# A two-helix minibinder against a laminin IV type B domain-containing protein

The surface this binder covers is a set of strands bordered by short helices and loops, with the target's largely hydrophobic N-terminal helix alongside. The target is a laminin IV type B domain-containing protein from Pseudomonadota, and the binder is a 74-residue pair of helices joined by a loop. All structures and outcomes here come from calculation, and none from experiment.

Target sequence: MKLLRVLRFGLCVSLWLGSAAALAQSSFTHSGYTIHYNAVPSVVLAPEVARSYGLTRSAQRAVLNIAVRTAGEAATARSVGANVHAVAINRAGQRQTLRMREVREQEAIYAIGELRIEDGELYRFEVDVVPEGESRTIEVRFSQQLFGQAQ

Starting binder: DEEEELEEILRQFQQFLEQAFRWQRQFMEALLGLGDDDPEKGLEKFEQLQGFYSTRFEIYLEAFLRALRRYLRQ

Here is the predicted structure of the unmutated complex.
């Protein structure tokens, strides 16, 4: 492969970064790990993306995505496996325990879980992460308002 | 070998970027082209979509940089 093609893709990557409205700002670094977390309504995902993860696109479903990486410089950061337990809590205090499953890709490890949502409802997520090889729990707490296109 | 590894990760990264860009554009066009309920709802959905892709982008970028460094060191 020619290095010029690699450099041209590097330029495309830089342009893509410049056009992104928000890069992975939803993250939490603790104990040598950075935990990326994001919940999205399932209908917001491209059909081929939802299909590749075995997700159902529905106005009443959302997806919690967790990625655990070693903290530090980008060149040394690696995805790591983790035991992930997640609960979503609506404003009325109703709790859903998410069935989290691990998805391994060539360079990535995600924990993915689905939840039922009501359009416009605020969900508080309580996520407990135990990275492989660790005994301590890293607690991640965040809230997101989710819109499932209720009409 | 290192060149084959680099080519594979570059192919995967390119495929990811093309899919993500196409969907983000279609999503933004739909958001701007319709008289939607509340612009803040659309922006919230778009930001959540960006968060989903940004995590994956970072992972692909880091894998690409690792593969590139290995290739250049030989």
């Amino acid at each position: 492969m020619k290095l010029l093609r690699v450099l041209r893709f590097g330029l495309c990557v830089s342009l893509w970064l410049g056009s992104a409205a928000a890069l992975a700002q939803s993250s939490f670094t603790h104990s040598g790990y950075t935990i990326h977390y994001n919940a999205v309504p399932s209908v917001v995902l491209a059909p081929e993306v939802a299909r590749s993860y075995g997700l159902t696109r529905s106005a009443q479903r959302a997806v919690l995505n967790i990625a655990v990486r070693t903290a530090g410089e980008a060149a040394t950061a690696r995805s790591v496996g983790a035991n992930v337990h997640a609960v979503a809590i609506n404003r009325a205090g109703q709790r859903q325990t998410l069935r989290m499953r691990e998805v391994r890709e060539q360079e990535a490890i995600y924990a993915i879980g689905e939840l039922r949502i009501e359009d416009g409802e605020l969900y508080r997520f309580e996520v407990d992460v135990v990275p492989e090889g660790e005994s301590r729990t890293i607690e991640v707490r965040f809230s997101q308002q989710l819109f499932g296109q209720a009409q | 070998d290192e060149e084959e590894e680099l080519e594979e990760i570059l192919r995967q990264f390119q495929q990811f970027l093309e899919q993500a860009f196409r969907w983000q554009r279609q999503f933004m066009e739909a958001l701007l082209g319709l008289g939607d309920d509340d612009p803040e709802k659309g922006l919230e959905k778009f930001e959540q979509l960006q968060g989903f892709y940004s995590t994956r982008f970072e992972i692909y970028l880091e894998a690409f940089l690792r593969a590139l460094r290995r290739y250049l060191r030989q």

Each step makes one substitution in the incumbent, the best design so far, and is compared with it. Substituted positions always belong to the binder, and the residues they contact belong to the target.

## Along both helices

Step 1 is L17V, in helix 1, where the leucine rests against target V13. Predicted affinity decreases sharply. Valine still reaches V13, but binder W23 loses its hydrogen bond to the backbone of target V44. A shorter, β-branched side chain, less suited to a helix, may change how helix 1 sits.

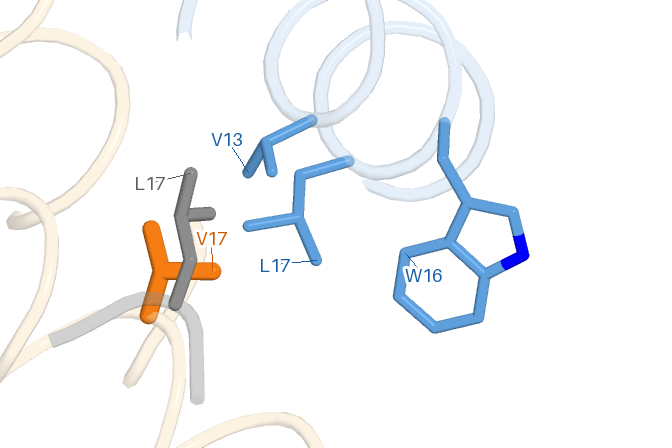
L17V beside target V13, W16 and L17, with the old side chain gray, the new one orange and target residues blue. Each close-up shows one of several predicted models, with close polar atoms joined by dashes; the text counts only contacts that most of the models share.

Step 2, E58D, shortens a helix 2 glutamate that only grazes target H36. The modelled interface deteriorates. The aspartate and binder S54 both gain hydrogen bonds to target Q25, while binder I59 loses touch with target E107. The polar gains apparently do not make up for the lost packing.

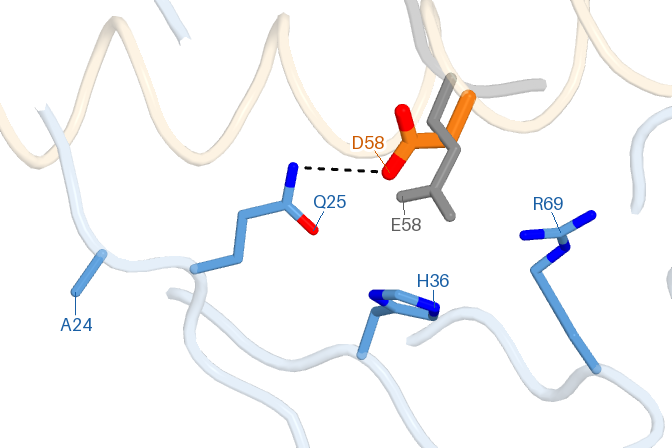
E58D with target Q25, H36 and R69.

Step 3 tries E3M near the start of helix 1, where the glutamate has no lasting partner on the target. Predicted affinity drops steeply, and the variant cannot be placed reliably. The contacts do not explain why.

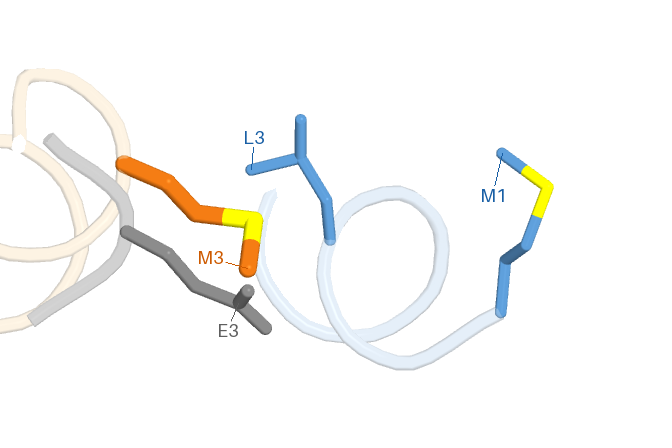
E3M near target M1 and L3.

In step 4, K41F replaces a helix 2 lysine that lies against target F147. The modelled interface deteriorates badly, leaving no trustworthy binding geometry. Two aromatic rings might seem natural partners, but the site probably prefers lysine's flexible chain and charged tip.

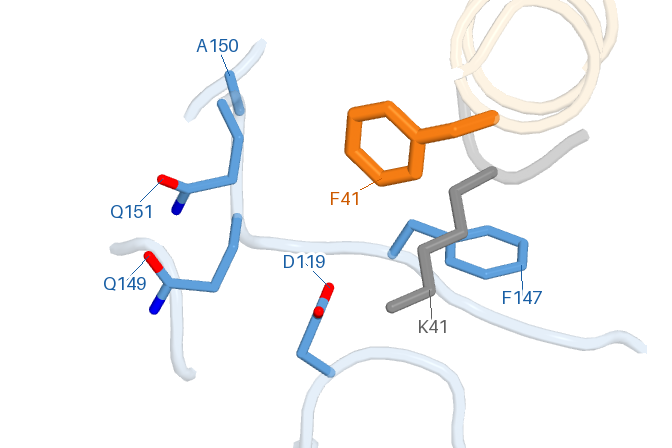
K41F with target D119, F147 and Q149.

## Around target R69, the binder's loop and helix 1

Step 5 is E62D. This helix 2 glutamate forms a salt bridge with target R69 and touches A74 and A77. Predicted affinity increases, and the variant becomes the incumbent. Aspartate keeps the salt bridge and now lies against target A75, hydrogen-bonding to its backbone. Removing one methylene seems to give a better fit beside these small residues.

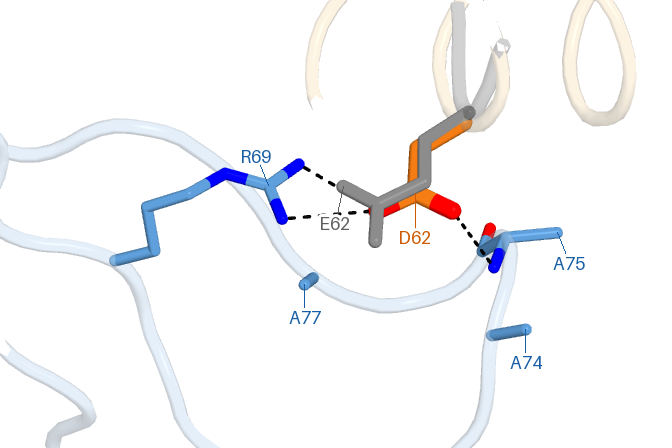
E62D among target R69, A74, A75 and A77.

Step 6 introduces G35E in the binder's loop, at a glycine with no regular target contact. The result is a large decrease in predicted affinity. Glutamate finds no partner either, yet binder W23 loses its hold on target V44 and L45. Glycine allows backbone angles that other residues resist, so the substitution may distort the turn between the helices.

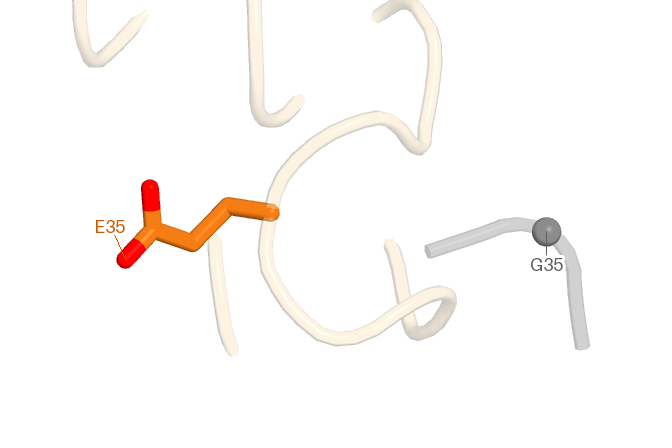
G35E, with the old binder overlaid on the new pose and no target residue near enough to draw.

Step 7 applies L17V to the incumbent carrying D62, where the leucine contacts target F9 and W16. Again the modelled interface deteriorates greatly. Valine merely brushes target C12, and binder W23 comes away from target V44 and L45. Leucine's extra reach probably helps it meet the aromatic residues of the target's N-terminal helix.

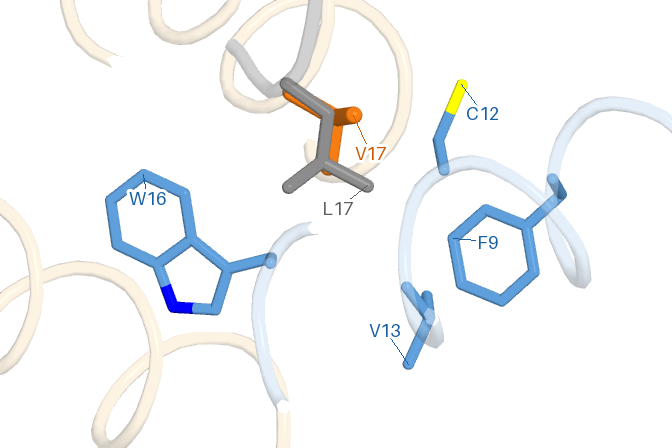
L17V facing target F9, C12, V13 and W16.

## Helix 2, from target F147 to R69

Step 8 is K45Y. The lysine lies across target V44 and F147 and hydrogen-bonds to the backbone of Q149. Predicted affinity falls a long way, and no dependable complex emerges. A rigid ring is presumably unable to copy a side chain that packs along its length and donates a hydrogen bond at its end.

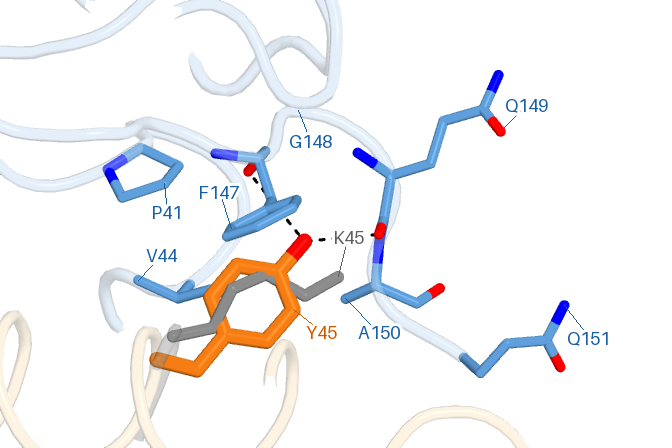
K45Y with target V44, F147 and Q149.

Step 9, Q48E, alters a glutamine that touches target V40 and hydrogen-bonds to the backbone of Q145. The modelled interface deteriorates severely, and the binder's position becomes uncertain. The two side chains have almost the same shape, so chemistry is the likely cause. Glutamate cannot donate a hydrogen bond to a backbone carbonyl, and it brings a charge to a nonpolar spot.

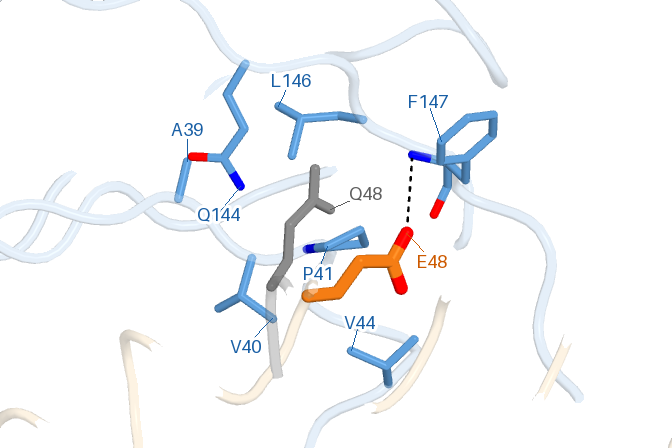
Q48E surrounded by target V40, P41, Q144 and L146.

Step 10 makes K41E. In this incumbent, the lysine both contacts target F147 and forms a salt bridge with D119. Predicted affinity decreases markedly. Glutamate keeps the F147 contact but sets one negative charge beside another, and binder W23 again lets go of target V44 and L45. Together with K41F, this suggests that the positive charge matters.

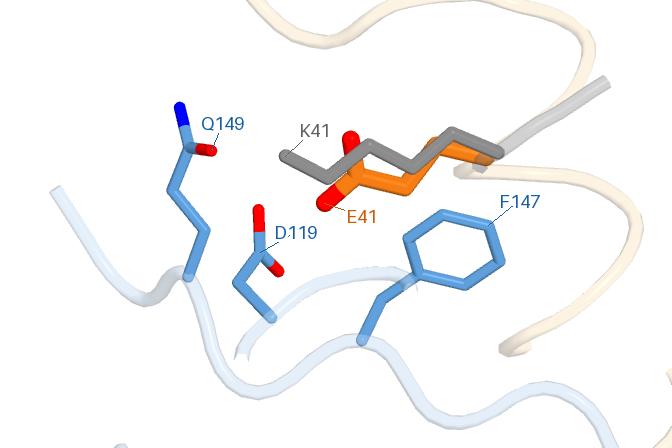
K41E beside target D119, F147 and Q149.

Step 11 is F52K, at a ring nestled among target L45, V49, Y53 and N65. There is a steep decrease in predicted affinity, with no credible placement of the binder. Lysine would probably fill this mostly hydrophobic pocket poorly and pay a price for burying its charge.

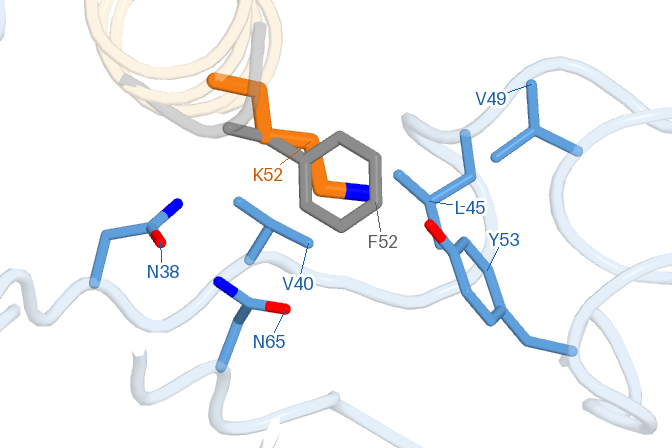
F52K, overlaid on the earlier design's pose, with target L45, V49, Y53 and N65.

Step 12, D62S, replaces the aspartate that pairs with target R69 and hydrogen-bonds to the backbone of A75. The modelled interface improves, and S62 is carried forward. Serine hydrogen-bonds to R69 and to the backbone of target A74, so a salt bridge from this position proves dispensable. Across glutamate, aspartate and serine, the site appears to reward a shorter polar group, perhaps because it lets helix 2 settle closer.

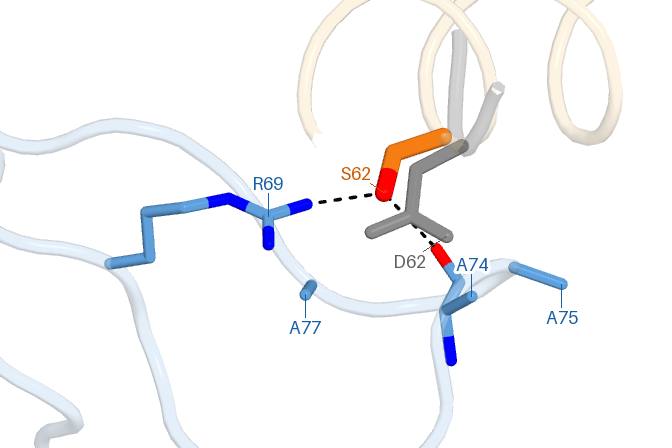
D62S with target R69, A74, A75 and A77.

## The binder's loop and helix 1

Step 13 brings G35E to the S62 incumbent, whose loop glycine still makes no consistent target contact. Predicted affinity decreases greatly. Glutamate remains unpartnered and the binder shifts, breaking the salt bridges from binder E3 and E7 to target K2. As in step 6, an indirect effect through the loop's shape is plausible.

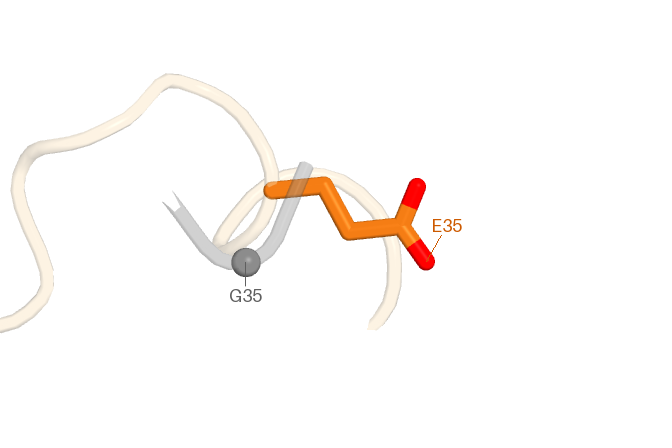
G35E in the binder's loop, with no target residue close enough to show.

Step 14 is E7K, at a helix 1 glutamate that pairs with target K2. The modelled interface deteriorates heavily. Lysine finds no stable partner, binder E3 also loses K2, and binder Q14 leaves target F9. Reversing the charge probably removes an attraction that holds the binder's N-terminus near the target's.

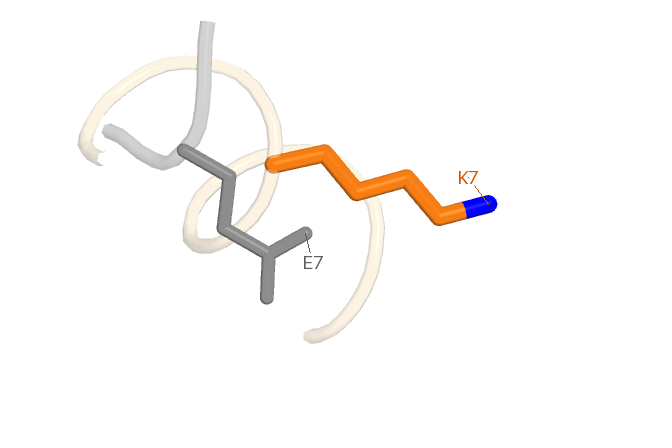
E7K, with the old binder superposed on the new pose and no target residue within drawing range.

In step 15, F27M exchanges a helix 1 ring that contacts target V44 and Q151. Predicted affinity decreases. Methionine retains V44 but not Q151, and binder Q14 loses target F9. The broad ring seems to cover this patch better than a narrow, flexible chain does.

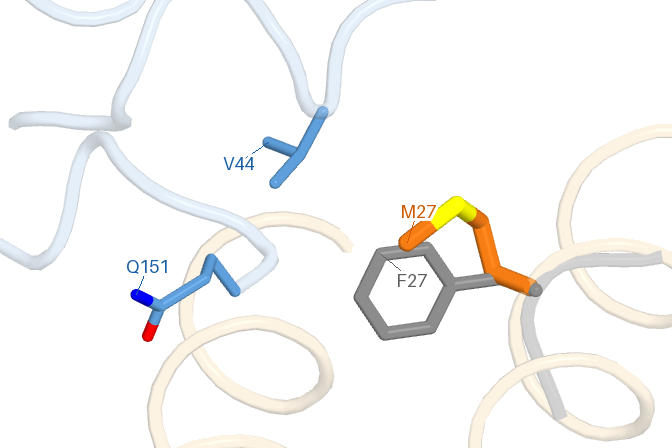
F27M against target V44 and Q151.

## The flanks of the interface

Step 16 revisits K41E in the S62 incumbent, where the lysine still pairs with target D119 and leans on F147. The decrease in predicted affinity is large. The F147 contact survives, but glutamate faces D119, and binder W23 disengages from target V44 and L45. Repulsion is again the likely explanation.

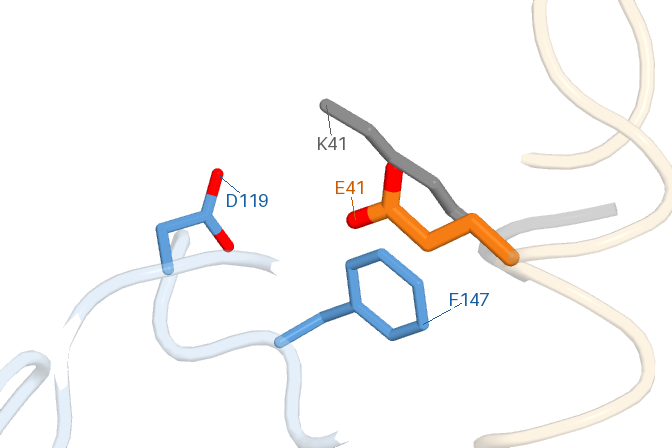
K41E next to target D119 and F147.

Step 17 is F21E, at a helix 1 residue that makes only glancing contact with target W16. The modelled interface deteriorates substantially. Glutamate has no persistent partner, and although binder R22 gains a salt bridge to target E48, binder W23 and F27 both lose their contacts with target V44. The phenylalanine may support the arrangement of the helices more than its light target contact suggests.

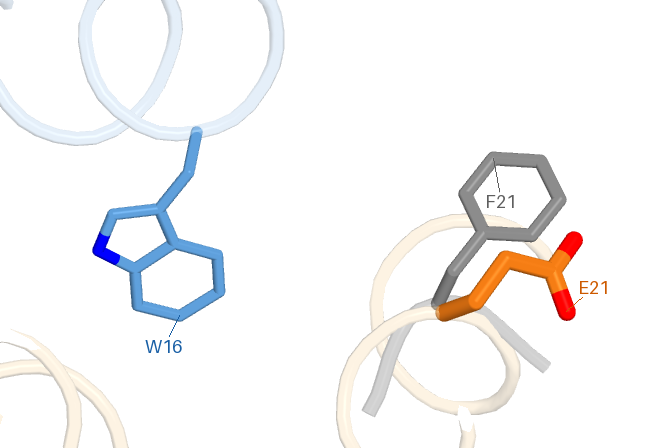
F21E near target W16.

Step 18, Q14F, changes a helix 1 glutamine that sits against target F9. Predicted affinity falls sharply. The new ring makes no sustained contact, the salt bridges to target K2 disappear, and binder W23 loses its hydrogen bond to target V44. The added bulk may displace the target's N-terminal helix.

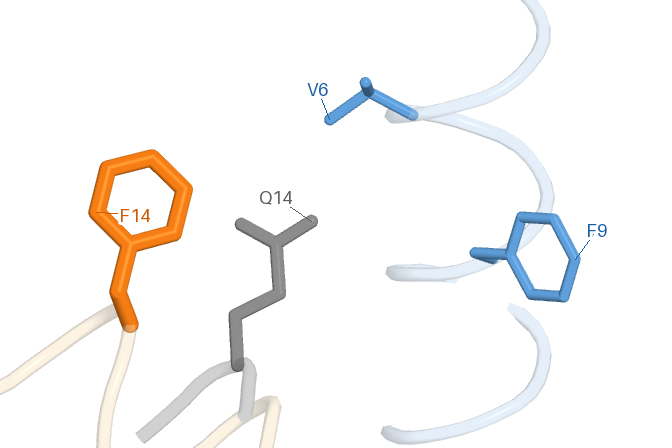
Q14F with target V6 and F9.

Step 19 tries S54I in helix 2, where serine touches target Q25. The modelled interface deteriorates. Isoleucine keeps Q25 and also reaches target A20, so the contacts alone do not account for the result.

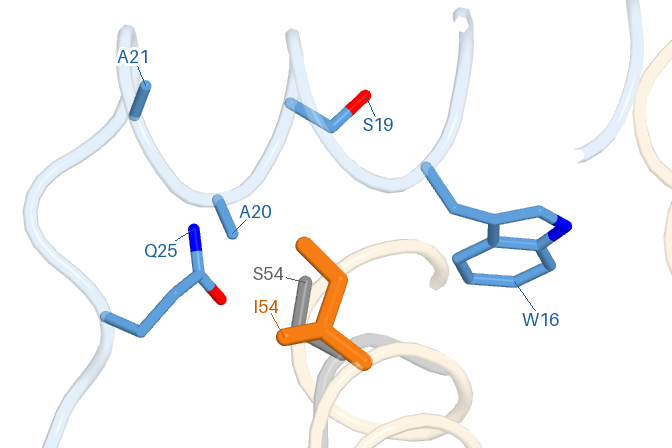
S54I alongside target A20 and Q25.

## The whole interface

The best design is the incumbent from step 12. It differs from the start only by E62S, reached by way of aspartate. Its predicted affinity is far higher than the starting design's, and its interface is modelled with confidence.

Final binder: DEEEELEEILRQFQQFLEQAFRWQRQFMEALLGLGDDDPEKGLEKFEQLQGFYSTRFEIYLSAFLRALRRYLRQ

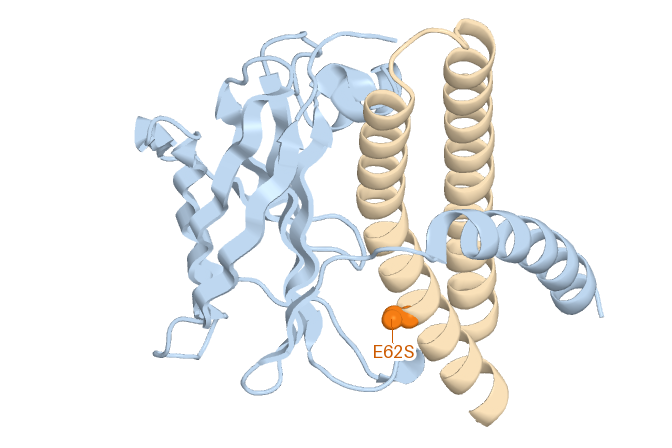
The whole final complex, with the target pale blue, the binder pale orange and the side chain that differs from the start as orange spheres.

On helix 2, the predictions favor an aromatic F52 in the pocket around target L45, V49 and Y53, and a neutral hydrogen-bond donor, Q48, by the backbone of target Q145. They favor lysines at 41 and 45 along target F147, with K41 meeting target D119. Position 62 does best with a small polar side chain between target R69 and the A74 backbone. Binder E58 supplies a salt bridge to R69 in the final model, and its full length is preferred to aspartate.

On helix 1, they favor acidic residues at 3 and 7 near target K2, glutamine over phenylalanine at 14, leucine at 17, and rings at 21 and 27. Binder W23 is never substituted, but its hydrogen bond to target V44 vanishes in many of the poorer models. The same caution applies to binder R56 and I59, which contact target Y110 but remain untested.

The predictions argue against like charges facing target K2 or D119, charged residues at 48 or 52, and glutamate in place of the loop glycine at 35. They also discourage adding hydrophobic bulk at 14, 41, 45 or 54 merely because the target offers a nonpolar neighbor.